# Reading an antibody interface on a ribonuclease P protein

An arginine projects from a helix of the target, with one antibody glutamate paired against its charge and an antibody arginine close by. Around it lie lysines, glutamines and a patch of nonpolar side chains on neighbouring strands. The target is the ribonuclease P protein component from Chloroflexota, and the binder is an antibody Fv.

Target sequence: MERKKRLNRTTDIQRVRQKGKSFPHPLLVLIVLSGEDQPECQIGVIATKSIGGAVERNRAKRLIRVSVDEVINTIRPDVKALIIARKPIVQADVSEVSAALHLMIHKAKICI

Starting Fv: VH: QVQLVQSGAEVKKPGSSVKVSCKASGGSANVHGISWVRQAPGQGLEWMGWIDSLIDETNYAQKFQGRVIITADESSNTAYMELNSLKSEDTAVYYCAKPPSASDDKGGEGLRGAFDIWGQGTMVTVSS VL: DIVLTQTPLSLPVSLGDQASISCRSSQSLVDKFGDTLLHWYLQKPGQSPKLLIYKVSNRLSGVPDRFSGSGSGTDFTLKISRVEAEDLGVYFCSQPLEPRAVTFGAGTKLELK

In silico complex, binder last:
Amino acid sequence: MERKKRLNRTTDIQRVRQKGKSFPHPLLVLIVLSGEDQPECQIGVIATKSIGGAVERNRAKRLIRVSVDEVINTIRPDVKALIIARKPIVQADVSEVSAALHLMIHKAKICI
Amino acid sequence: QVQLVQSGAEVKKPGSSVKVSCKASGGSANVHGISWVRQAPGQGLEWMGWIDSLIDETNYAQKFQGRVIITADESSNTAYMELNSLKSEDTAVYYCAKPPSASDDKGGEGLRGAFDIWGQGTMVTVSS
Amino acid sequence: DIVLTQTPLSLPVSLGDQASISCRSSQSLVDKFGDTLLHWYLQKPGQSPKLLIYKVSNRLSGVPDRFSGSGSGTDFTLKISRVEAEDLGVYFCSQPLEPRAVTFGAGTKLELK
Repeated sequence: MERKKRLNRTTDIQRVRQKGKSFPHPLLVLIVLSGEDQPECQIGVIATKSIGGAVERNRAKRLIRVSVDEVINTIRPDVKALIIARKPIVQADVSEVSAALHLMIHKAKICI
Repeated sequence: QVQLVQSGAEVKKPGSSVKVSCKASGGSANVHGISWVRQAPGQGLEWMGWIDSLIDETNYAQKFQGRVIITADESSNTAYMELNSLKSEDTAVYYCAKPPSASDDKGGEGLRGAFDIWGQGTMVTVSS
Repeated sequence: DIVLTQTPLSLPVSLGDQASISCRSSQSLVDKFGDTLLHWYLQKPGQSPKLLIYKVSNRLSGVPDRFSGSGSGTDFTLKISRVEAEDLGVYFCSQPLEPRAVTFGAGTKLELK
């Protein structure tokens, strides 16, 4: 995932968590804040200890980031989003995570 | 379309503990961002605490710190509130509640403490 | 903790009356992102509370337009332009400004004369 498209400022993450629209799926949650004045979309990926140890968290982040890379150019530039892993993702493969992300992006209506 | 269904009424003795369950069902139901609010008979609403197992956050009102334990089980979509060292003053209806869902136009804002979805309430009576 | 003071505690009305309920906060309810976090709930007898208005003045979907919220700073008002029987119950204001310290007003009982 390109560095310029990463949501990594603490205050931006907090604002998206507190003000964004939440789109839950069994494998992940997509939280979206639209109408942002920025040149490119910003996407953050979170995996907490609730899903497992460091190995499980790192794998979950990789699966999500690979899935984001497939669709990131279709996301409107005015979007800040967070993708938060849920525990069932530990048992999922990349195709299942990719399908989950496509579904949530469609429901959130954030495509160009 | 998300619903919160709580466990049934309980009668407890002073000094004992109670654990109330709150199961989320319908749609993409989850127990992320569950608050617990109680109401003594004829009284107002009192926030007890909050849990979001998605982000590993738990927060308790200062009044209940050390007596309340709020947990969640992702696999069963169930949150729990356990209140220890019960006193007669703890006689109340205990509610679980969560913020608006993004599945409709009114939802999706992450308004912690804005409770659109409420459980039916669980009456806990503490009597000697 | 932030104290919310509601007045009156009891508001007897006739159907069709205008009703006005006040909520005063011990401190500003503006968060660090510029939103004013004051919400209104109605609890009908034997029921769970129901969210009516969020962030001072925004009606939740399905809430009739006879309900309106206003205010700023520390002073807030809920108005009902023409009270109907379904509006009877106890109204609470609430603030979640601090994530660890959500508080409610004591309630205002809207009841028939």

All structures and binding effects here are computed, and none is measured. Binder residues are labelled heavy or light, and unlabelled residues belong to the target. Numbering runs sequentially along each chain and follows no antibody scheme. Each candidate is compared with the parent, meaning the best design so far.

## CDR-H3 at the end of the helix

The first candidate is heavy Gly110Thr. The glycine makes backbone-to-backbone hydrogen bonds with Gln18 and Gly20. In the prediction, the substitution seems not to matter for binding, so the parent stays. Threonine hydrogen-bonds to the Arg17 backbone and rests against Ser22 and Ile31, while heavy Ala102 loses its contact with Phe23. The gains and losses may simply cancel.

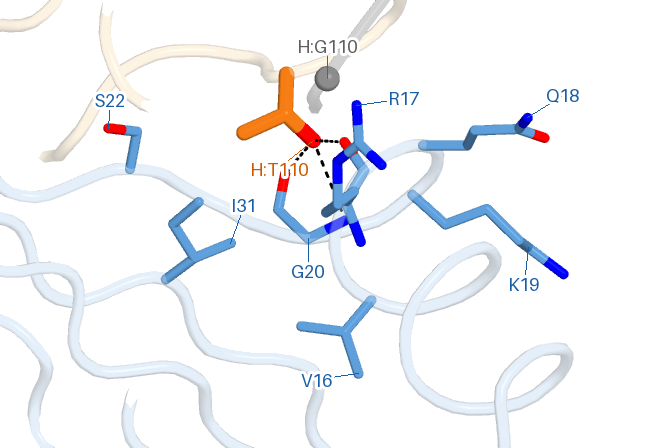
Heavy Gly110Thr, with the old residue in gray, the new side chain in orange and target residues, including Arg17, Ser22 and Ile31, in blue. Here and below, any dashes link polar atoms that lie close in one sampled model; the discussion ignores those that don't recur across predictions.

## CDR-L1 along the helix

Light Asp31Leu replaces an aspartate that forms a salt bridge with Lys19. Introduced into this binder, it is a large setback for predicted binding and is dropped. The model finds no reliable arrangement of the complex. A likely reason is that leucine removes a negative charge facing a very basic surface.

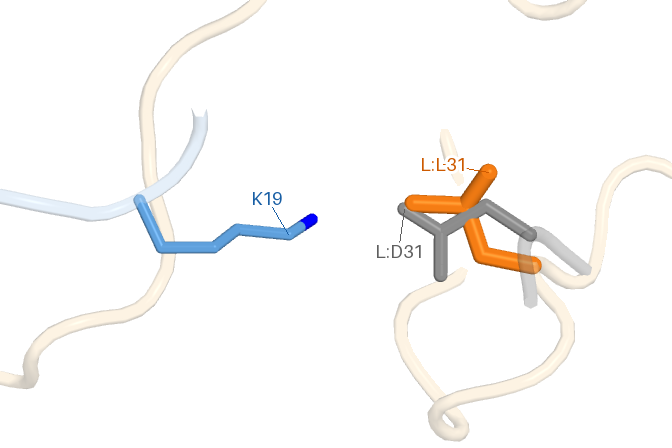
Light Asp31Leu near Lys19, with the variant laid onto the parent's pose.

Light Asp31Asn exchanges the same partner of Lys19 for its amide. As a variant of the parent, it is predicted to be a far weaker binder and is set aside. Its placement on the target is again uncertain. Asparagine keeps nearly the shape of aspartate, so the result points to charge as the property that counts.

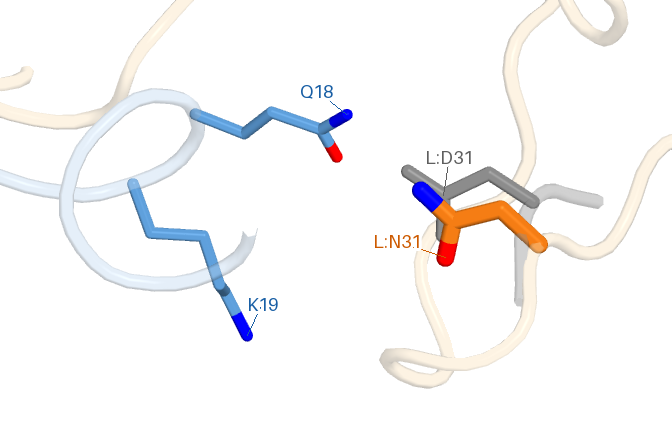
Light Asp31Asn with Gln18 and Lys19.

Next door, light Lys32Thr removes a lysine that hydrogen-bonds to Gln14. This seems to hurt modelled binding badly, and the lysine stays. No dependable structure emerges. Threonine may be too short to reach Gln14, or its branched side chain may disturb the loop.

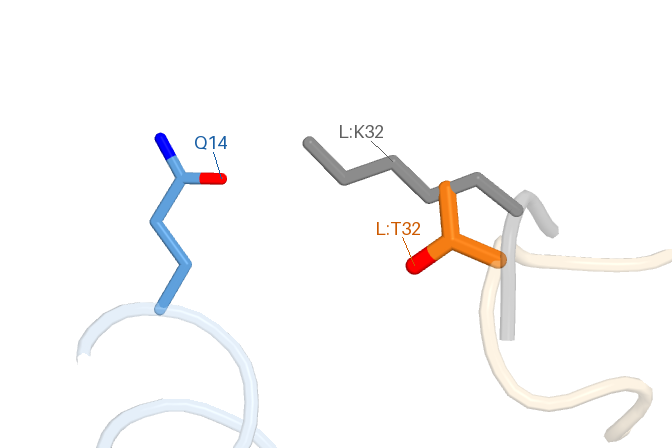
Light Lys32Thr near Gln14, with the variant placed on the parent's pose.

## The strands and their border with the helix

Heavy Leu54Asn alters a CDR-H2 leucine that lies against Val29 and Ile84 and hydrogen-bonds to Thr48 through its backbone. In this binder, the substitution is a predicted setback and is not kept. The complex cannot be modelled with confidence. Asparagine is similar in size but polar, and probably makes a poor cover for nonpolar side chains that offer it no hydrogen bonds.

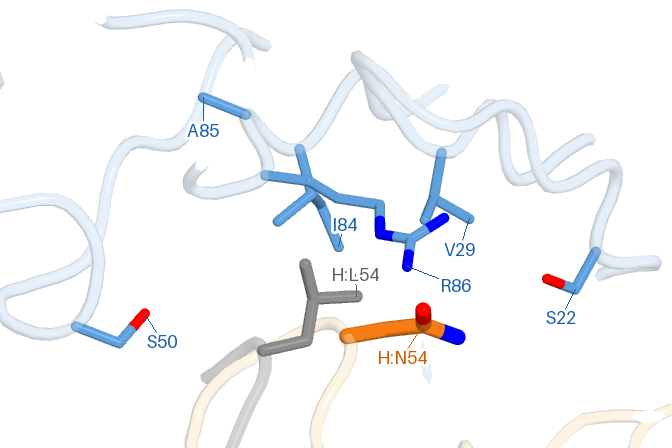
Heavy Leu54Asn among target residues including Val29, Ile84 and Arg86.

Heavy Gly107Lys adds a long, positive side chain to CDR-H3, where the glycine only grazes Lys21. The candidate is expected to bind more weakly than the parent and is discarded. Its contacts cannot be assigned reliably. Repulsion from Lys21 is plausible, as is the loss of a backbone shape that glycine adopts easily.

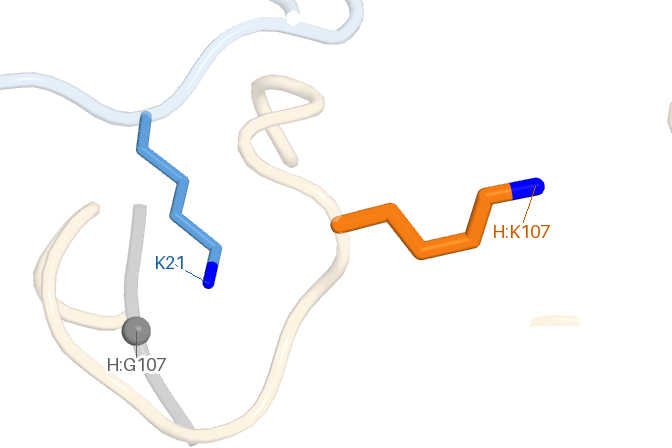
Heavy Gly107Lys beside Lys21, with the variant overlaid on the parent's pose.

Light Leu37Phe enlarges a CDR-L1 residue that has only marginal contact with Lys19. The substitution seems to hurt computed binding severely, so leucine remains. No trustworthy pose results, and the slight original contact does not explain so large an effect. Perhaps the ring crowds the loop that presents light Asp31 and light Asp35 to Lys19.

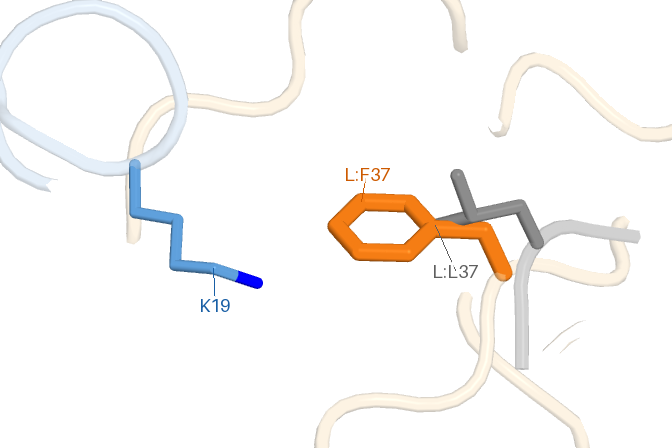
Light Leu37Phe with Lys19.

Heavy Gly110Ser returns to the glycine whose backbone bonds to Gln18 and Gly20. Introduced here, serine is a neutral change for predicted binding and is not adopted. It merely brushes Gln18, Lys19 and Gly20, and heavy Ala102 again leaves Phe23. Taken with the threonine result, this suggests that the loop can accommodate a small side chain by rearranging at little cost.

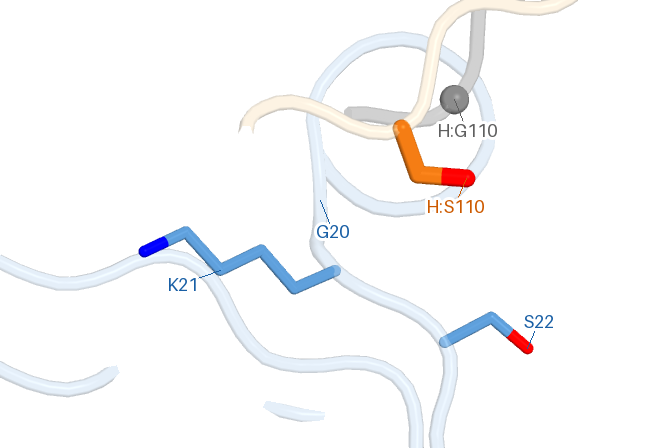
Heavy Gly110Ser with Gly20, Lys21 and Ser22, the parent laid onto the new pose.

Heavy Ser101Asp changes a CDR-H3 serine that has no persistent contact with the target. This variant is predicted to be a stronger binder and becomes the parent. The aspartate sits against Pro24, and heavy Ile55 gains contact with Arg17. No salt bridge appears at the new residue, so the benefit may come from general attraction to a basic target or from a shift in how the loops settle.

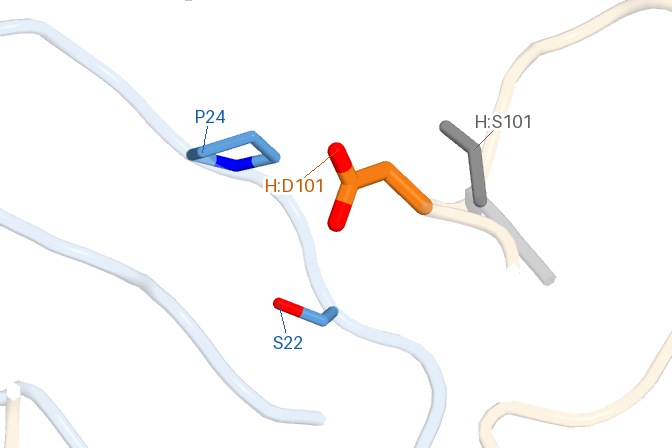
Heavy Ser101Asp with Ser22 and Pro24.

Heavy Ser28Gly trims a CDR-H1 serine that, in this parent, leans on Pro24 and hydrogen-bonds to its backbone. The substitution seems not to matter for predicted binding, and serine is retained. Glycine hardly reaches Pro24. The lost hydrogen bond is probably worth little, as often happens when water can take its place.

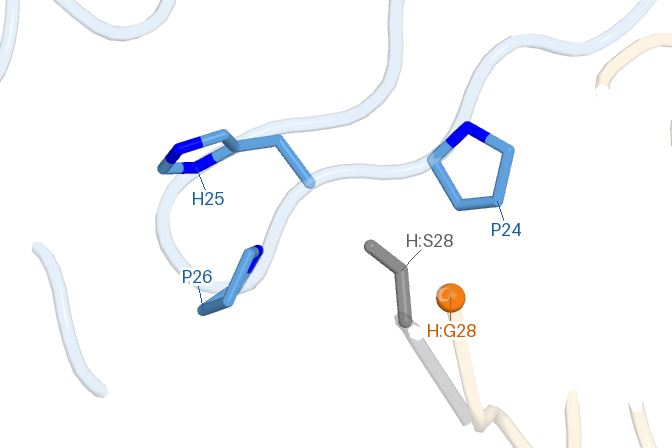
Heavy Ser28Gly with Pro24, His25 and Pro26.

## Around Arg17 and Gln18

Heavy Ile55Phe places an aromatic ring in CDR-H2, where isoleucine touches Arg17. Introduced into this binder, it is an improvement for modelled binding and is carried forward alongside heavy Ser101Asp.

Phenylalanine keeps the Arg17 contact and also reaches Ile46 and Ile84. Elsewhere, heavy Asp52 gains a salt bridge with Arg17, heavy Glu109 meets Lys21, and heavy Gly110 forms a backbone hydrogen bond with Lys19, while heavy Ser28 loses its bond to Pro24. The larger side chain likely fills nonpolar space between helix and strands, which may also seat the surrounding polar groups better.

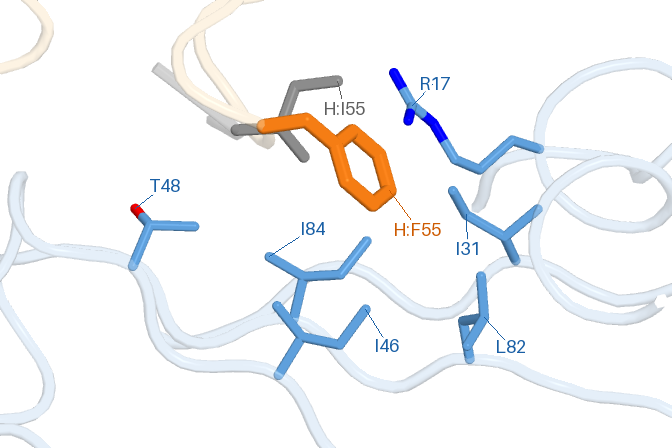
Heavy Ile55Phe among target residues including Arg17, Ile46 and Ile84.

Light Asp31Glu lengthens the acidic partner of Lys19 by one methylene group. As a variant of the parent, it is predicted to bind about equally well, and aspartate stays. Glutamate gives up the salt bridge and only skims Gln18, and light Glu98 loses a hydrogen bond to Gln18. Compare leucine and asparagine, tried on an earlier parent: negative charge in this area appears to matter more than the exact pairing with Lys19.

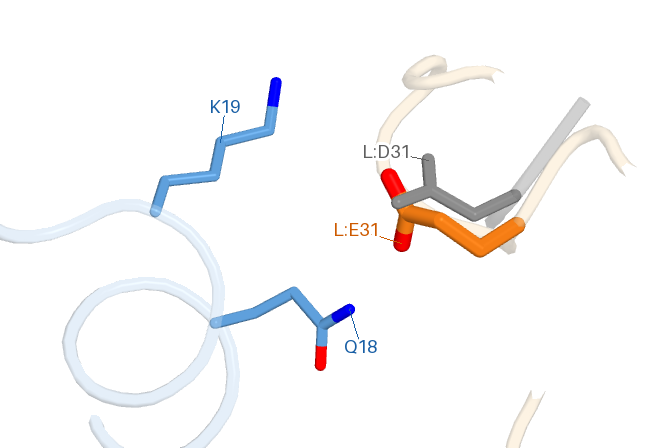
Light Asp31Glu with Gln18 and Lys19.

Heavy Arg112Lys alters a CDR-H3 arginine that rests on Gln18, close to the like charge of Arg17. It seems to make no difference to computed binding, so the parent is unchanged. Lysine has the same neighbours and the same charge, and presumably preserves both the packing and any repulsion. Whether removing the charge would help remains untested.

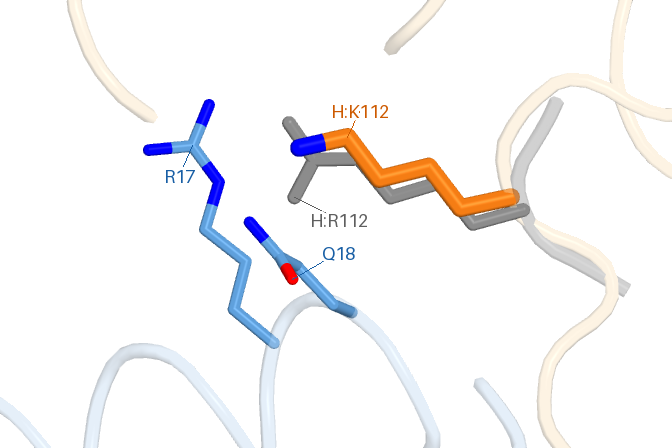
Heavy Arg112Lys with Arg17 and Gln18.

## CDR-H1 and the Arg86 edge

Heavy Ala29Gln extends a residue that lies just within reach of Arg86. In this binder, it is a neutral change for predicted binding and is left behind. Glutamine engages Arg86 no more closely, although heavy Phe55 picks up contact with the target's Ile31. The added atoms probably find no useful partner.

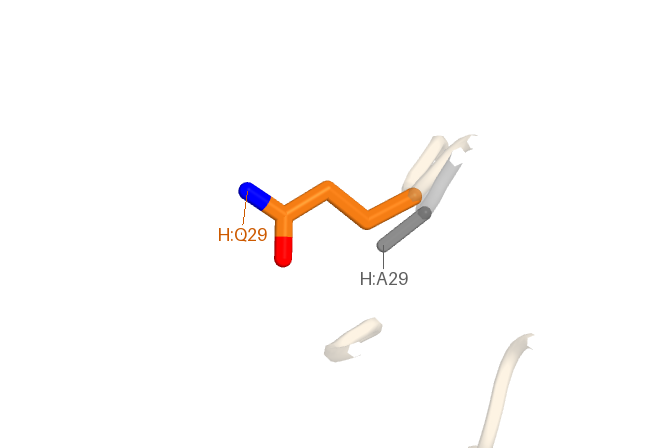
Heavy Ala29Gln, with no target residue near enough to be drawn.

Heavy Gly33Tyr puts a large ring at a position with no consistent target contact. The candidate is predicted to be a stronger binder than the parent and replaces it. Tyrosine makes no lasting target contact either, and heavy Glu109 loses touch with Lys21, so the contacts do not explain the gain. The tyrosine might fill space within the antibody or stiffen the loop beside heavy His32, which lies against Arg86.

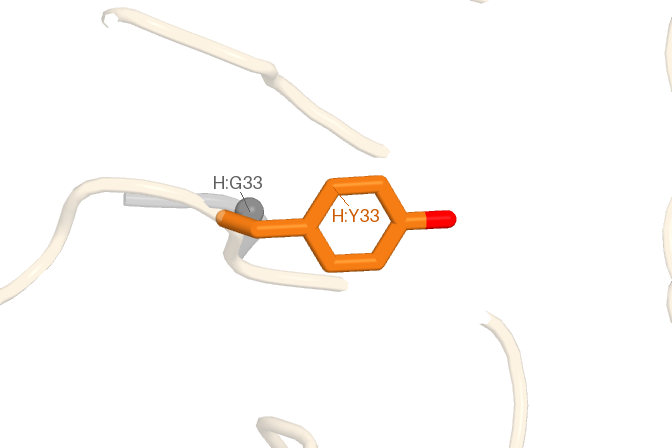
Heavy Gly33Tyr, with no target residue within drawing distance.

## The whole interface

The best design combines heavy Ser101Asp, heavy Ile55Phe and heavy Gly33Tyr with an unchanged light chain. It is predicted to bind far better than the starting Fv, and its interface is modelled with confidence.

Final Fv: VH: QVQLVQSGAEVKKPGSSVKVSCKASGGSANVHYISWVRQAPGQGLEWMGWIDSLFDETNYAQKFQGRVIITADESSNTAYMELNSLKSEDTAVYYCAKPPDASDDKGGEGLRGAFDIWGQGTMVTVSS VL: DIVLTQTPLSLPVSLGDQASISCRSSQSLVDKFGDTLLHWYLQKPGQSPKLLIYKVSNRLSGVPDRFSGSGSGTDFTLKISRVEAEDLGVYFCSQPLEPRAVTFGAGTKLELK

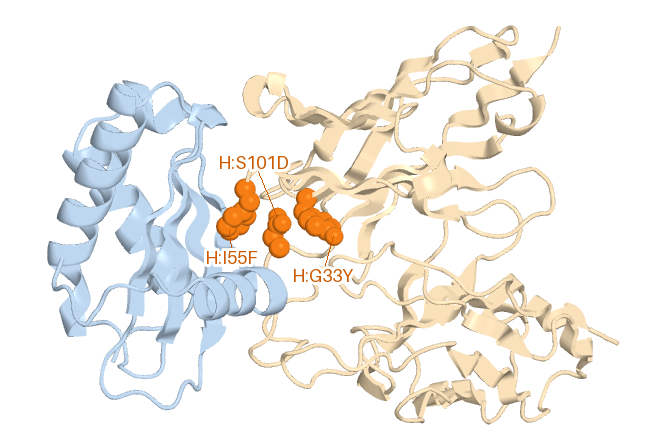
The final complex, with the target in pale blue, the binder in pale orange and the side chains that differ from the start as orange spheres.

The predictions favor a nonpolar centre surrounded by acidic side chains. At the centre, heavy Leu54 covers Val29 and Ile84, while the ring of heavy Phe55 spans Arg17, Ile46 and Ile84. Around it, heavy Asp52 and heavy Glu57 pair with Arg17, heavy Glu74 with Arg86, heavy Asp104 with Lys21 and Lys109, and light Asp31 and light Asp35 with Lys19. Among these acids only light position 31 is varied, and it accepts either aspartate or glutamate. Light Phe33 adds packing along the helix, and the CDR-H3 backbone bonds to Lys19, Lys21 and Ser22.

The predictions also favor aspartate at heavy 101 and tyrosine at heavy 33, and are indifferent to the substitutions tried at heavy 28, 29, 110 and 112. They argue for keeping light Lys32 and light Leu37, and against an uncharged residue at light 31, a polar amide at heavy 54, or a lysine at heavy 107 beside the target's own Lys21.